# Substitutions in a nanobody against a YdhG-like protein

The target is a YdhG-like domain-containing protein from Roseivirga.

Target sequence: MGKMKSYNTVEEYFADQSSEVLNKLQQLRQCILEAAPHAEEKINYGIPCYALIENGKRDQQVMMAGYKNHISFYPFPTAIDAFKEELAPYTTGKGTVQFKIEEKLPLDLIKQIVIFRVKELNSTP

Starting nanobody, numbered sequentially along the chain: QVQLVESGGGLVQAGGSLTLSCVASGRTSSIFAIGWFRQAPGKEREFVAAIIWPDDETNYADSVKGRFTISRDDAKNTVYLQMNSLKPEETAVYYCAASVRATESTDESDYDYWGQGTQVTVSS

Modelled complex:
Amino acid sequence: MGKMKSYNTVEEYFADQSSEVLNKLQQLRQCILEAAPHAEEKINYGIPCYALIENGKRDQQVMMAGYKNHISFYPFPTAIDAFKEELAPYTTGKGTVQFKIEEKLPLDLIKQIVIFRVKELNSTP
Amino acid sequence: QVQLVESGGGLVQAGGSLTLSCVASGRTSSIFAIGWFRQAPGKEREFVAAIIWPDDETNYADSVKGRFTISRDDAKNTVYLQMNSLKPEETAVYYCAASVRATESTDESDYDYWGQGTQVTVSS
Repeated sequence: MGKMKSYNTVEEYFADQSSEVLNKLQQLRQCILEAAPHAEEKINYGIPCYALIENGKRDQQVMMAGYKNHISFYPFPTAIDAFKEELAPYTTGKGTVQFKIEEKLPLDLIKQIVIFRVKELNSTP
Repeated sequence: QVQLVESGGGLVQAGGSLTLSCVASGRTSSIFAIGWFRQAPGKEREFVAAIIWPDDETNYADSVKGRFTISRDDAKNTVYLQMNSLKPEETAVYYCAASVRATESTDESDYDYWGQGTQVTVSS
């Protein structure tokens, strides 16, 4: 039938994704949870979000989204700036980076980015 | 279950400026993007501008780049469209729309909730 208009859980979101997109999102999710094992997983903005601080607001989360031909990772503008040289091969926006579905994800880089965000949030009182 | 209400439409001279507002209510935490679309009489509804909620990234139709600015006030759940240097061909009903799914932001079929529209008339 038609697509769901909204999702209440990450499982619902994943169930609505194509197999290729789902595979990439699950790899990204694994990177996030390995770097931040206590992150709170939830749906916000209609996409999977990972609060890096208890009850973290938007600037304390990382997020991801699936599209037809790529996935997006939303690690926040400070992370995009901090890793701009390593992210040069990828399409980036202010607080986002895109990974094409047909290419391998840079798993170690993604983990480094999440670790950076965790450290940034823990070092700012 | 998102409700959207547009305001700020009206009559303005060519070259003038107008600010449209879109107030969102209901389950606003589910919003991925807010977009503005417009439809002139007898024409297809077309994309104008959008703002992406996760990172505040903005997109504009080529015809409005540099003249229109989309912004938001998170505390008021309100999105603004500042329209400068308006042209007569921009006379249309302007619609605010919300997507609760990840989207490329420019295709109206990706938007799940729509306002009733506000008329903008640009006189020559």

All structures and binding outcomes here are computer predictions, not measurements.

## Trp53Ile and Asp55Arg

In the binder's CDR2, Trp53 rests on target Tyr45 and hydrogen-bonds through its backbone to target Arg58, while Asp55 lies against target Tyr74 and Gly95. This variant is predicted to match the parent sequence, meaning the best design so far, and is set aside. Ile53 keeps both partners, and Arg55 stays on Tyr74 while bonding to Gly95 backbone to backbone. Preserved packing probably explains the tolerance.

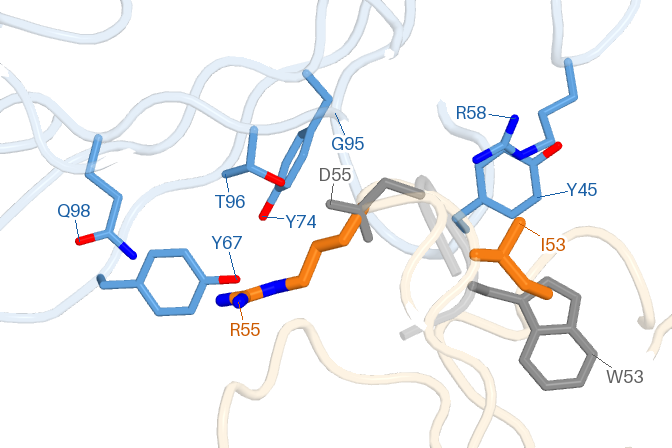
Asp55Arg and Trp53Ile near target Tyr45, Arg58, Tyr74 and Gly95, with old side chains gray, new ones orange and target residues blue. Only one of the repeated predictions is pictured each time, with dashes for its possible hydrogen bonds; the text counts only contacts that most of the models share.

## Ser30Ile and Pro54Asp

Ser30 in CDR1 grazes target Tyr45 and Gly46; Pro54 nestles against target Tyr45, Ile47 and Tyr74. The pair is predicted to destabilize binding and is dropped. Ile30 only brushes Tyr45, and Asp54 forms a salt bridge with target Arg58. The nanobody shifts, losing its Ser29, Phe32 and Trp53 contacts with Tyr45 and Ile47. An exposed ion pair may be poor compensation for hydrophobic packing.

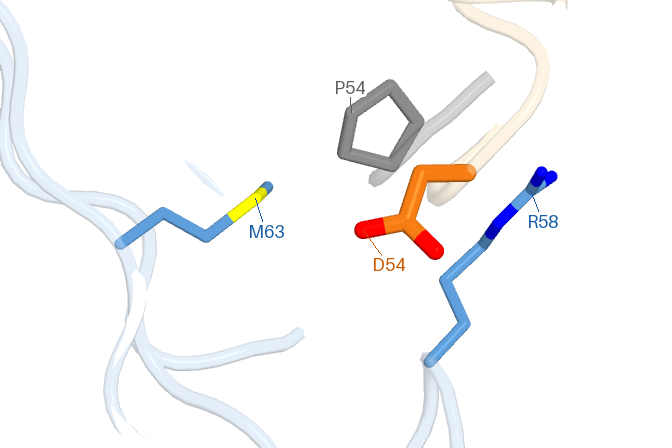
Pro54Asp beside target Arg58 and Met63, with the old binder laid onto the new pose.

## Arg27Leu and Glu104Val

Arg27 in CDR1 lightly touches target Ser6 and Asn8, and Glu104 in CDR3 leans on target Tyr67. Predicted engagement falls sharply, so the parent sequence stays. No reliable complex emerges. Both substitutions put hydrophobic groups where charged ones were, but the modest original contacts do not explain so large a loss.

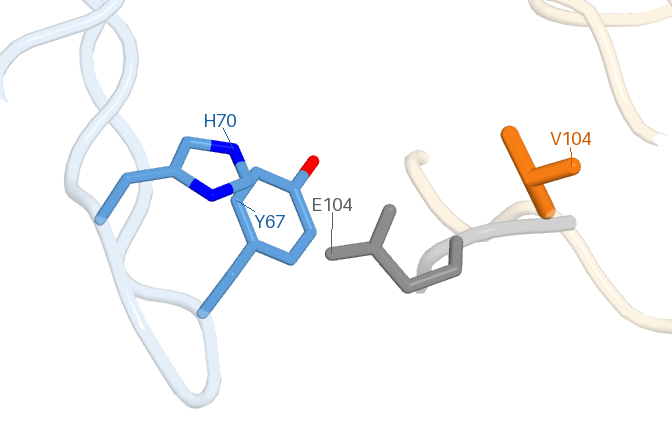
Glu104Val with target Tyr67 and His70.

## Ser29Phe and Thr103Gly

Binder Ser29 makes a main-chain hydrogen bond with target Tyr45, while Thr103 skims target Tyr67. This variant is expected to bind far worse and is discarded. Its placement is uncertain. A phenyl ring might crowd the close backbone approach, or glycine might loosen CDR3.

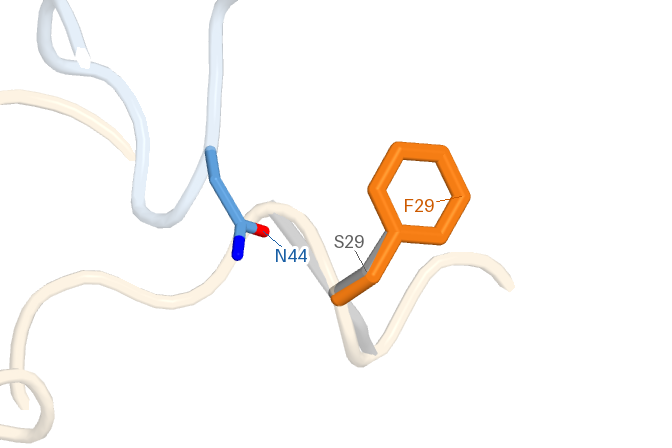
Ser29Phe near target Asn44, with the variant laid onto the earlier design's pose.

## Pro54Leu and Thr103Gly

Binder Pro54 sits among target Tyr45, Ile47 and Tyr74, with Thr103 at the edge of target Tyr67. Predicted binding strength is far below that of the parent sequence, which is retained. Again there is no dependable pose. Leucine is hydrophobic but lacks proline's compact, rigid ring. That could matter, although Gly103, shared with the previous variant, is equally suspect.

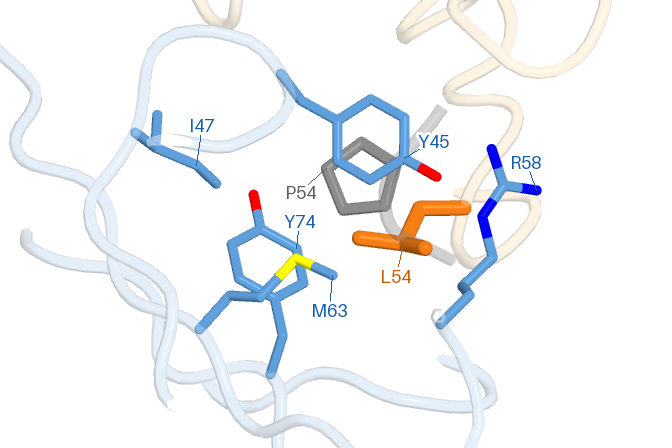
Pro54Leu among target Tyr45, Ile47, Arg58, Met63 and Tyr74.

## Ser29Asp and Thr103Ser

These substitutions alter the binder's Ser29, backbone-bonded to target Tyr45, and Thr103, in glancing contact with target Tyr67. The modelled binding is weaker, and neither is kept. Ser103 still grazes Tyr67, but Asp29 loses the bond as the binder moves. Binder Ala102 bonds to Tyr45 instead, while Phe32 and Pro54 leave target Ile47. That lost packing is a plausible cost, though why the pose moves is unclear.

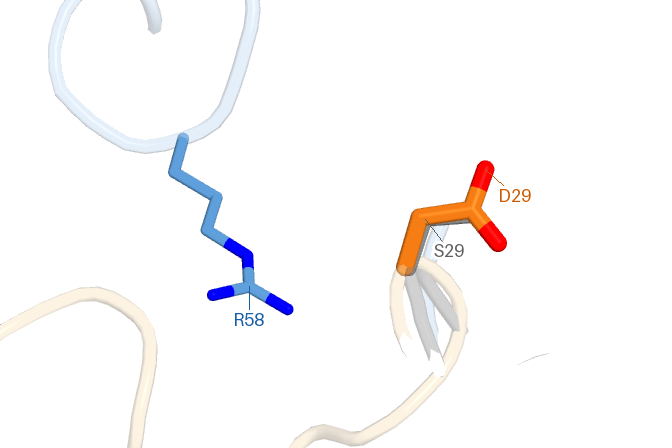
Ser29Asp near target Arg58, with the old binder laid onto the new pose.

## Ser99Gly and Thr103Ser

In CDR3, Ser99 has no consistent target partner, and Thr103 just reaches target Tyr67. The variant is predicted to outperform the parent sequence and replaces it. Neither new residue adds a contact, though binder Arg27 gains a hydrogen bond to target Ser6. The benefit is probably indirect, perhaps from the way CDR3 settles.

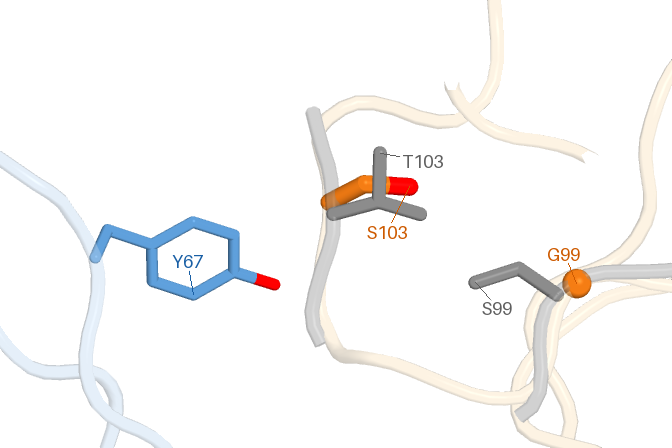
Thr103Ser and Ser99Gly with target Tyr67.

## Trp53Leu and Asp112Arg

Binder Trp53 contacts target Tyr45 and Arg58, while Asp112, late in CDR3, brushes target Lys5. The pair stabilizes predicted binding and is carried forward. Leu53 keeps the Tyr45 packing, and Arg112 lies along target Met4, hydrogen-bonding to its backbone. Nearby, binder Val100 meets target Ser6 and Arg101 forms a salt bridge with target Asp16, while Ser29 adds a backbone bond to target Gly46. A closer fit around the target's N-terminal segment may underlie the gain, though neither substitution is isolated.

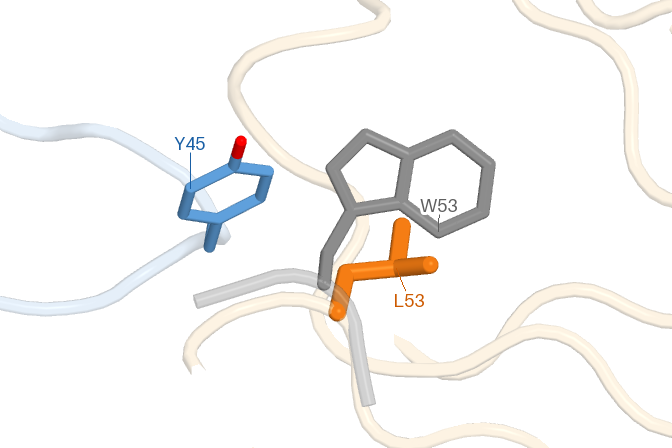
Trp53Leu with target Tyr45.

## Ser30Gly and Phe32Val

In CDR1, Ser30 skirts target Ser6, Tyr45 and Gly46, and Phe32 presses on target Ile47. Predicted engagement is greatly reduced, and the variant is abandoned. It has no well-defined pose. Valine may be too short to reach Ile47, and glycine could make the loop more flexible.

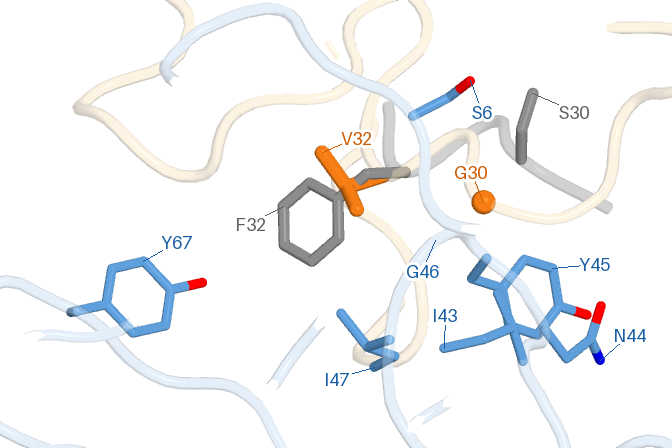
Phe32Val and Ser30Gly near target Ser6, Tyr45, Gly46 and Ile47, with the variant laid onto the earlier design's pose.

## Pro54Ile and Asp55Tyr

Binder Pro54 now contacts target Met63 as well as Tyr45, Ile47 and Tyr74; Asp55 lies on target Tyr74 and Gly95. This variant is expected to bind less well, leaving the parent sequence in place. Tyr55 spreads across target Tyr74, Phe76, Pro77, Gly95 and Thr96, but Ile54 turns to target Arg58. The pose shifts and binder Ser29 loses its backbone bonds. The new aromatic packing apparently cannot offset what is lost at the proline's site.

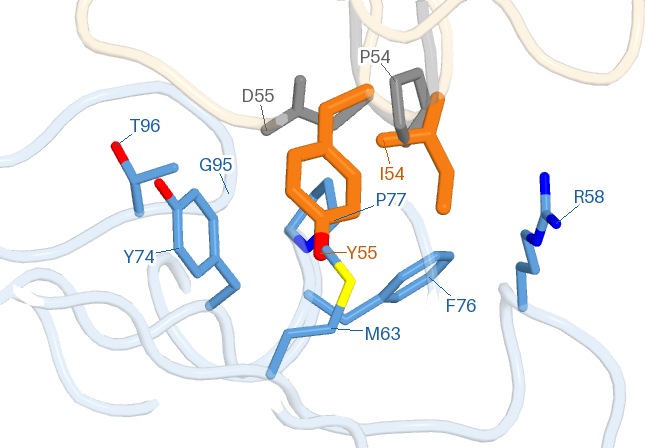
Asp55Tyr and Pro54Ile near target Arg58, Tyr74, Phe76 and Pro77, with the old binder laid onto the new pose.

## Leu53Gly and Ser105Ala

Binder Leu53 rests on target Tyr45, whereas Ser105 in CDR3 has no lasting contact. Predicted binding is about level with the parent sequence, which stays. Ala105 remains clear of the target and Gly53 hardly reaches Tyr45, but binder Phe32 moves against that ring. Binder Asp55 also takes over the salt bridge to target Arg58 from Asp56. Neighbors seem able to compensate for the missing leucine.

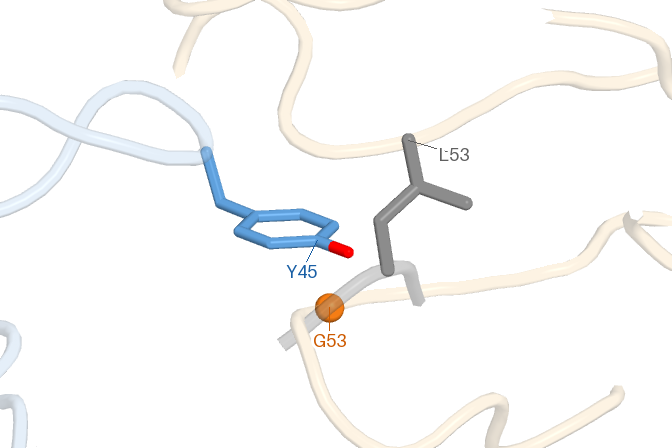
Leu53Gly with target Tyr45.

## Asp55Ser, Asp56Trp and Arg101Trp

Binder Asp55 touches target Tyr74 and Gly95, and Asp56 pairs with target Arg58. Arg101 in CDR3 lies on target Met4, hydrogen-bonds to Tyr7 and the Lys3 backbone, and pairs with Asp16. The modelled binding becomes much weaker, and all three are dropped. Ser55 keeps its neighbors, Trp56 moves to target Phe76, and Trp101 retains only Met4. Losing the polar network around position 101 is a likely cost, possibly compounded in CDR2.

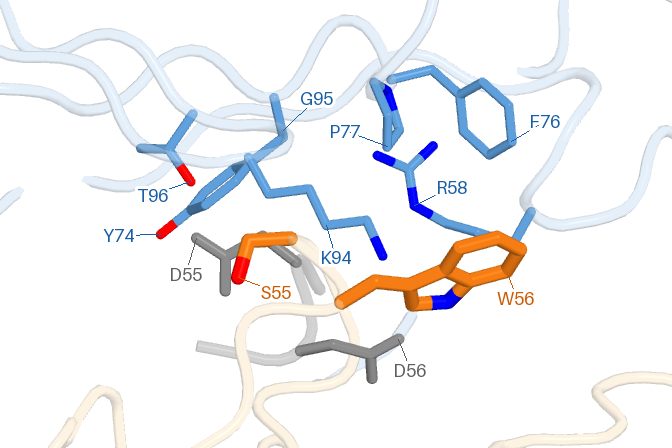
Asp55Ser and Asp56Trp near target Arg58, Tyr74, Phe76 and Gly95.

## Arg27Gln, Leu53Ile and Arg101Lys

Binder Arg27 now hydrogen-bonds to target Ser6, Asn8 and the Tyr7 backbone. Leu53 lies on target Tyr45, and Arg101 links target Lys3, Met4, Tyr7 and Asp16. The variant is predicted to underperform the parent sequence and is not kept. Gln27 disengages, while Ile53 holds Tyr45. Lys101 preserves the Met4 packing and Asp16 salt bridge but loses the hydrogen bonds, suggesting that charge alone is insufficient here.

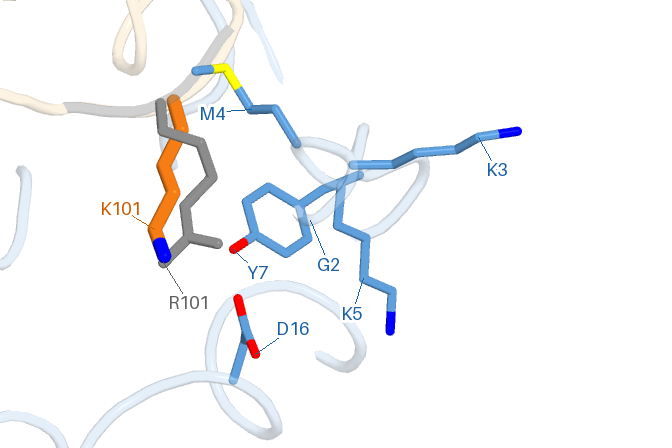
Arg101Lys with target Gly2 through Lys5, Tyr7 and Asp16.

## Arg27Gly and Asp56Asn

Binder Arg27 bonds to target Ser6, Tyr7 and Asn8, and Asp56 forms the salt bridge with target Arg58. The pair is roughly neutral for predicted binding, so the parent sequence stands. Both interactions disappear, while binder framework Arg72 gains a hydrogen bond to target Tyr45. Both therefore look dispensable, which points toward Lys101 as the problem in the previous variant.

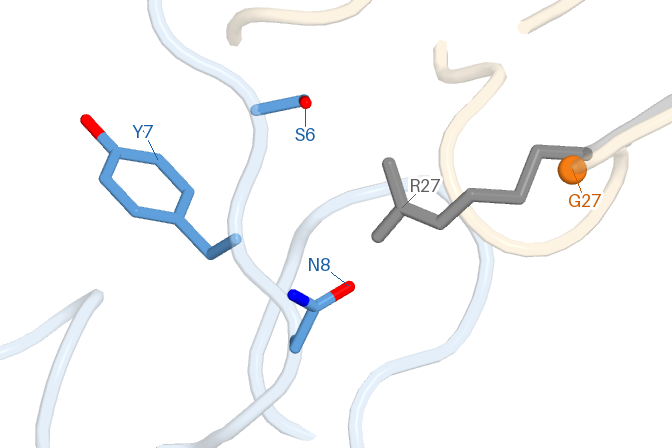
Arg27Gly with target Ser6, Tyr7 and Asn8.

## Val100Leu and Arg112Asp

In CDR3, Val100 contacts target Met4 and Ser6, and Arg112 holds Met4 by packing and a bond to its backbone. Predicted engagement is comparable to that of the parent sequence, which is retained. Both new residues turn to target Lys5, with Asp112 forming a salt bridge, while binder Arg101 loses its pairing with target Asp16. This looks like an even exchange of contacts.

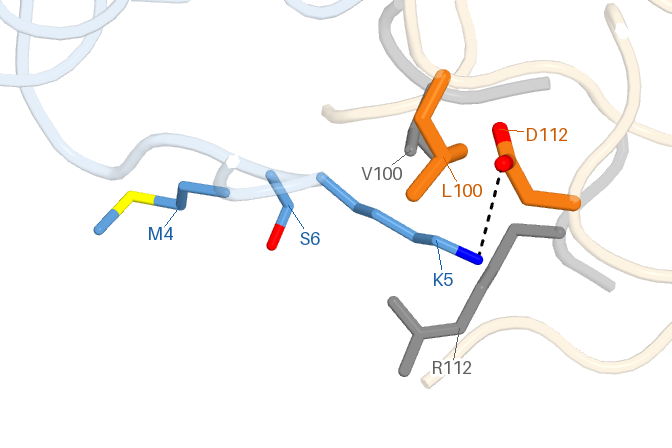
Val100Leu and Arg112Asp with target Met4, Lys5 and Ser6.

## Asp55Lys and Arg101Lys

Binder Asp55 sits against target Tyr74 and Gly95, while Arg101 engages target Lys3, Met4, Tyr7 and Asp16. This variant is expected to bind far worse and is discarded. No trustworthy pose is found. Arginine was tolerated at 55 earlier, so suspicion falls again on Lys101, although the known contacts do not explain the size of the drop.

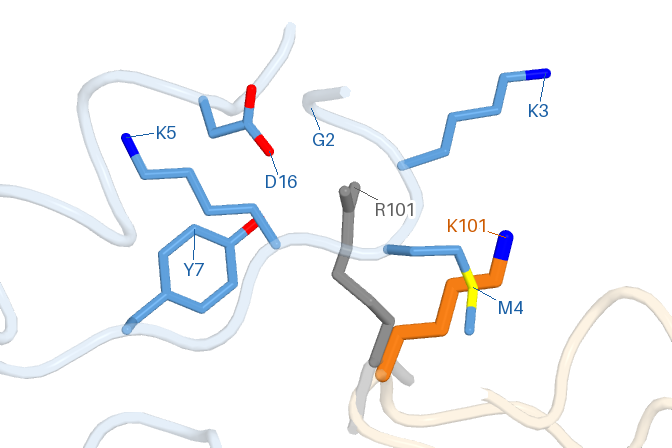
Arg101Lys near target Lys3, Met4, Tyr7 and Asp16, with the variant laid onto the earlier design's pose.

## Ser29Asp, Arg101Gln and Arg112Ile

Binder Ser29 pairs its backbone with target Tyr45 and Gly46. Arg101 spans target Lys3, Met4, Tyr7 and Asp16, and Arg112 also contacts Met4. Predicted binding strength rises, and all three are kept. Asp29 preserves its backbone bonds this time, and Ile112 rests on Met4. Gln101 gives up Asp16 but lies against target Lys3, hydrogen-bonding to Tyr7 and the backbones of Gly2 and Lys5. A neutral amide both donates and accepts hydrogen bonds, and shedding positive charge may suit this lysine-rich segment. The credit cannot be divided among the three.

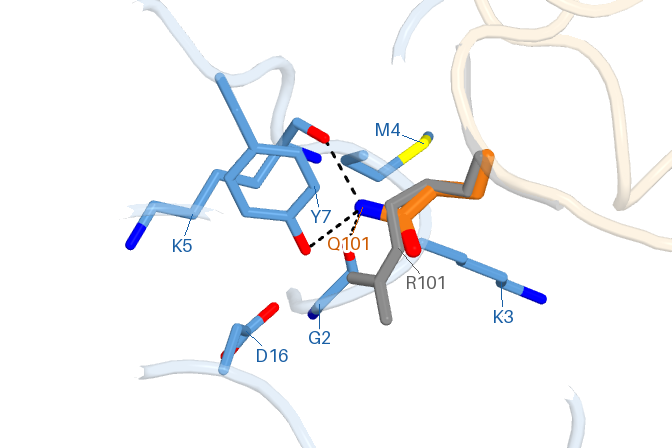
Arg101Gln with target Gly2 through Lys5, Tyr7 and Asp16.

## What the predictions favor

That last variant is the best overall, with a confidently modelled interface and far better predicted binding than the start. It carries Ser29Asp, Trp53Leu, Ser99Gly, Arg101Gln, Thr103Ser and Asp112Ile.

Final sequence: QVQLVESGGGLVQAGGSLTLSCVASGRTDSIFAIGWFRQAPGKEREFVAAIILPDDETNYADSVKGRFTISRDDAKNTVYLQMNSLKPEETAVYYCAAGVQASESTDESDYIYWGQGTQVTVSS

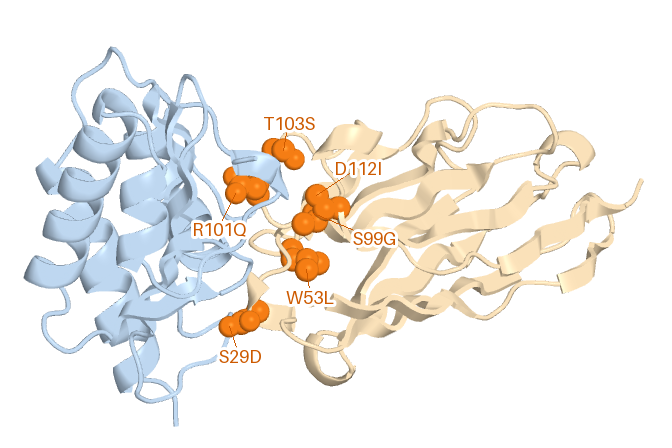
The final complex, with the target pale blue, the binder pale orange and side chains that differ from the start as orange spheres.

Against target Tyr45, Ile47, Met63 and Tyr74, the predictions favor the binder's compact Pro54, supported by Phe32 on Ile47. Position 29 should keep its backbone paired with Tyr45 and Gly46, as serine can and aspartate does in the final setting.

At the target's N-terminal segment, they favor a versatile hydrogen-bonding side chain at binder position 101, glutamine or arginine, with the Asp16 salt bridge optional. Val100 on target Ser6, Ile112 on Met4 and Ala102 on Tyr67 supply nonpolar packing. Positions 53 and 112 accept varied side chains, and the polar contacts of binder Arg27 and Asp56 appear expendable.

The predictions argue against replacing Pro54, shrinking Phe32, or placing lysine or tryptophan at 101, phenylalanine at 29, glycine at 103 or valine at 104. Each was tried only alongside other substitutions, so the repeated losses at 54, 101 and 103 are the firmest warnings.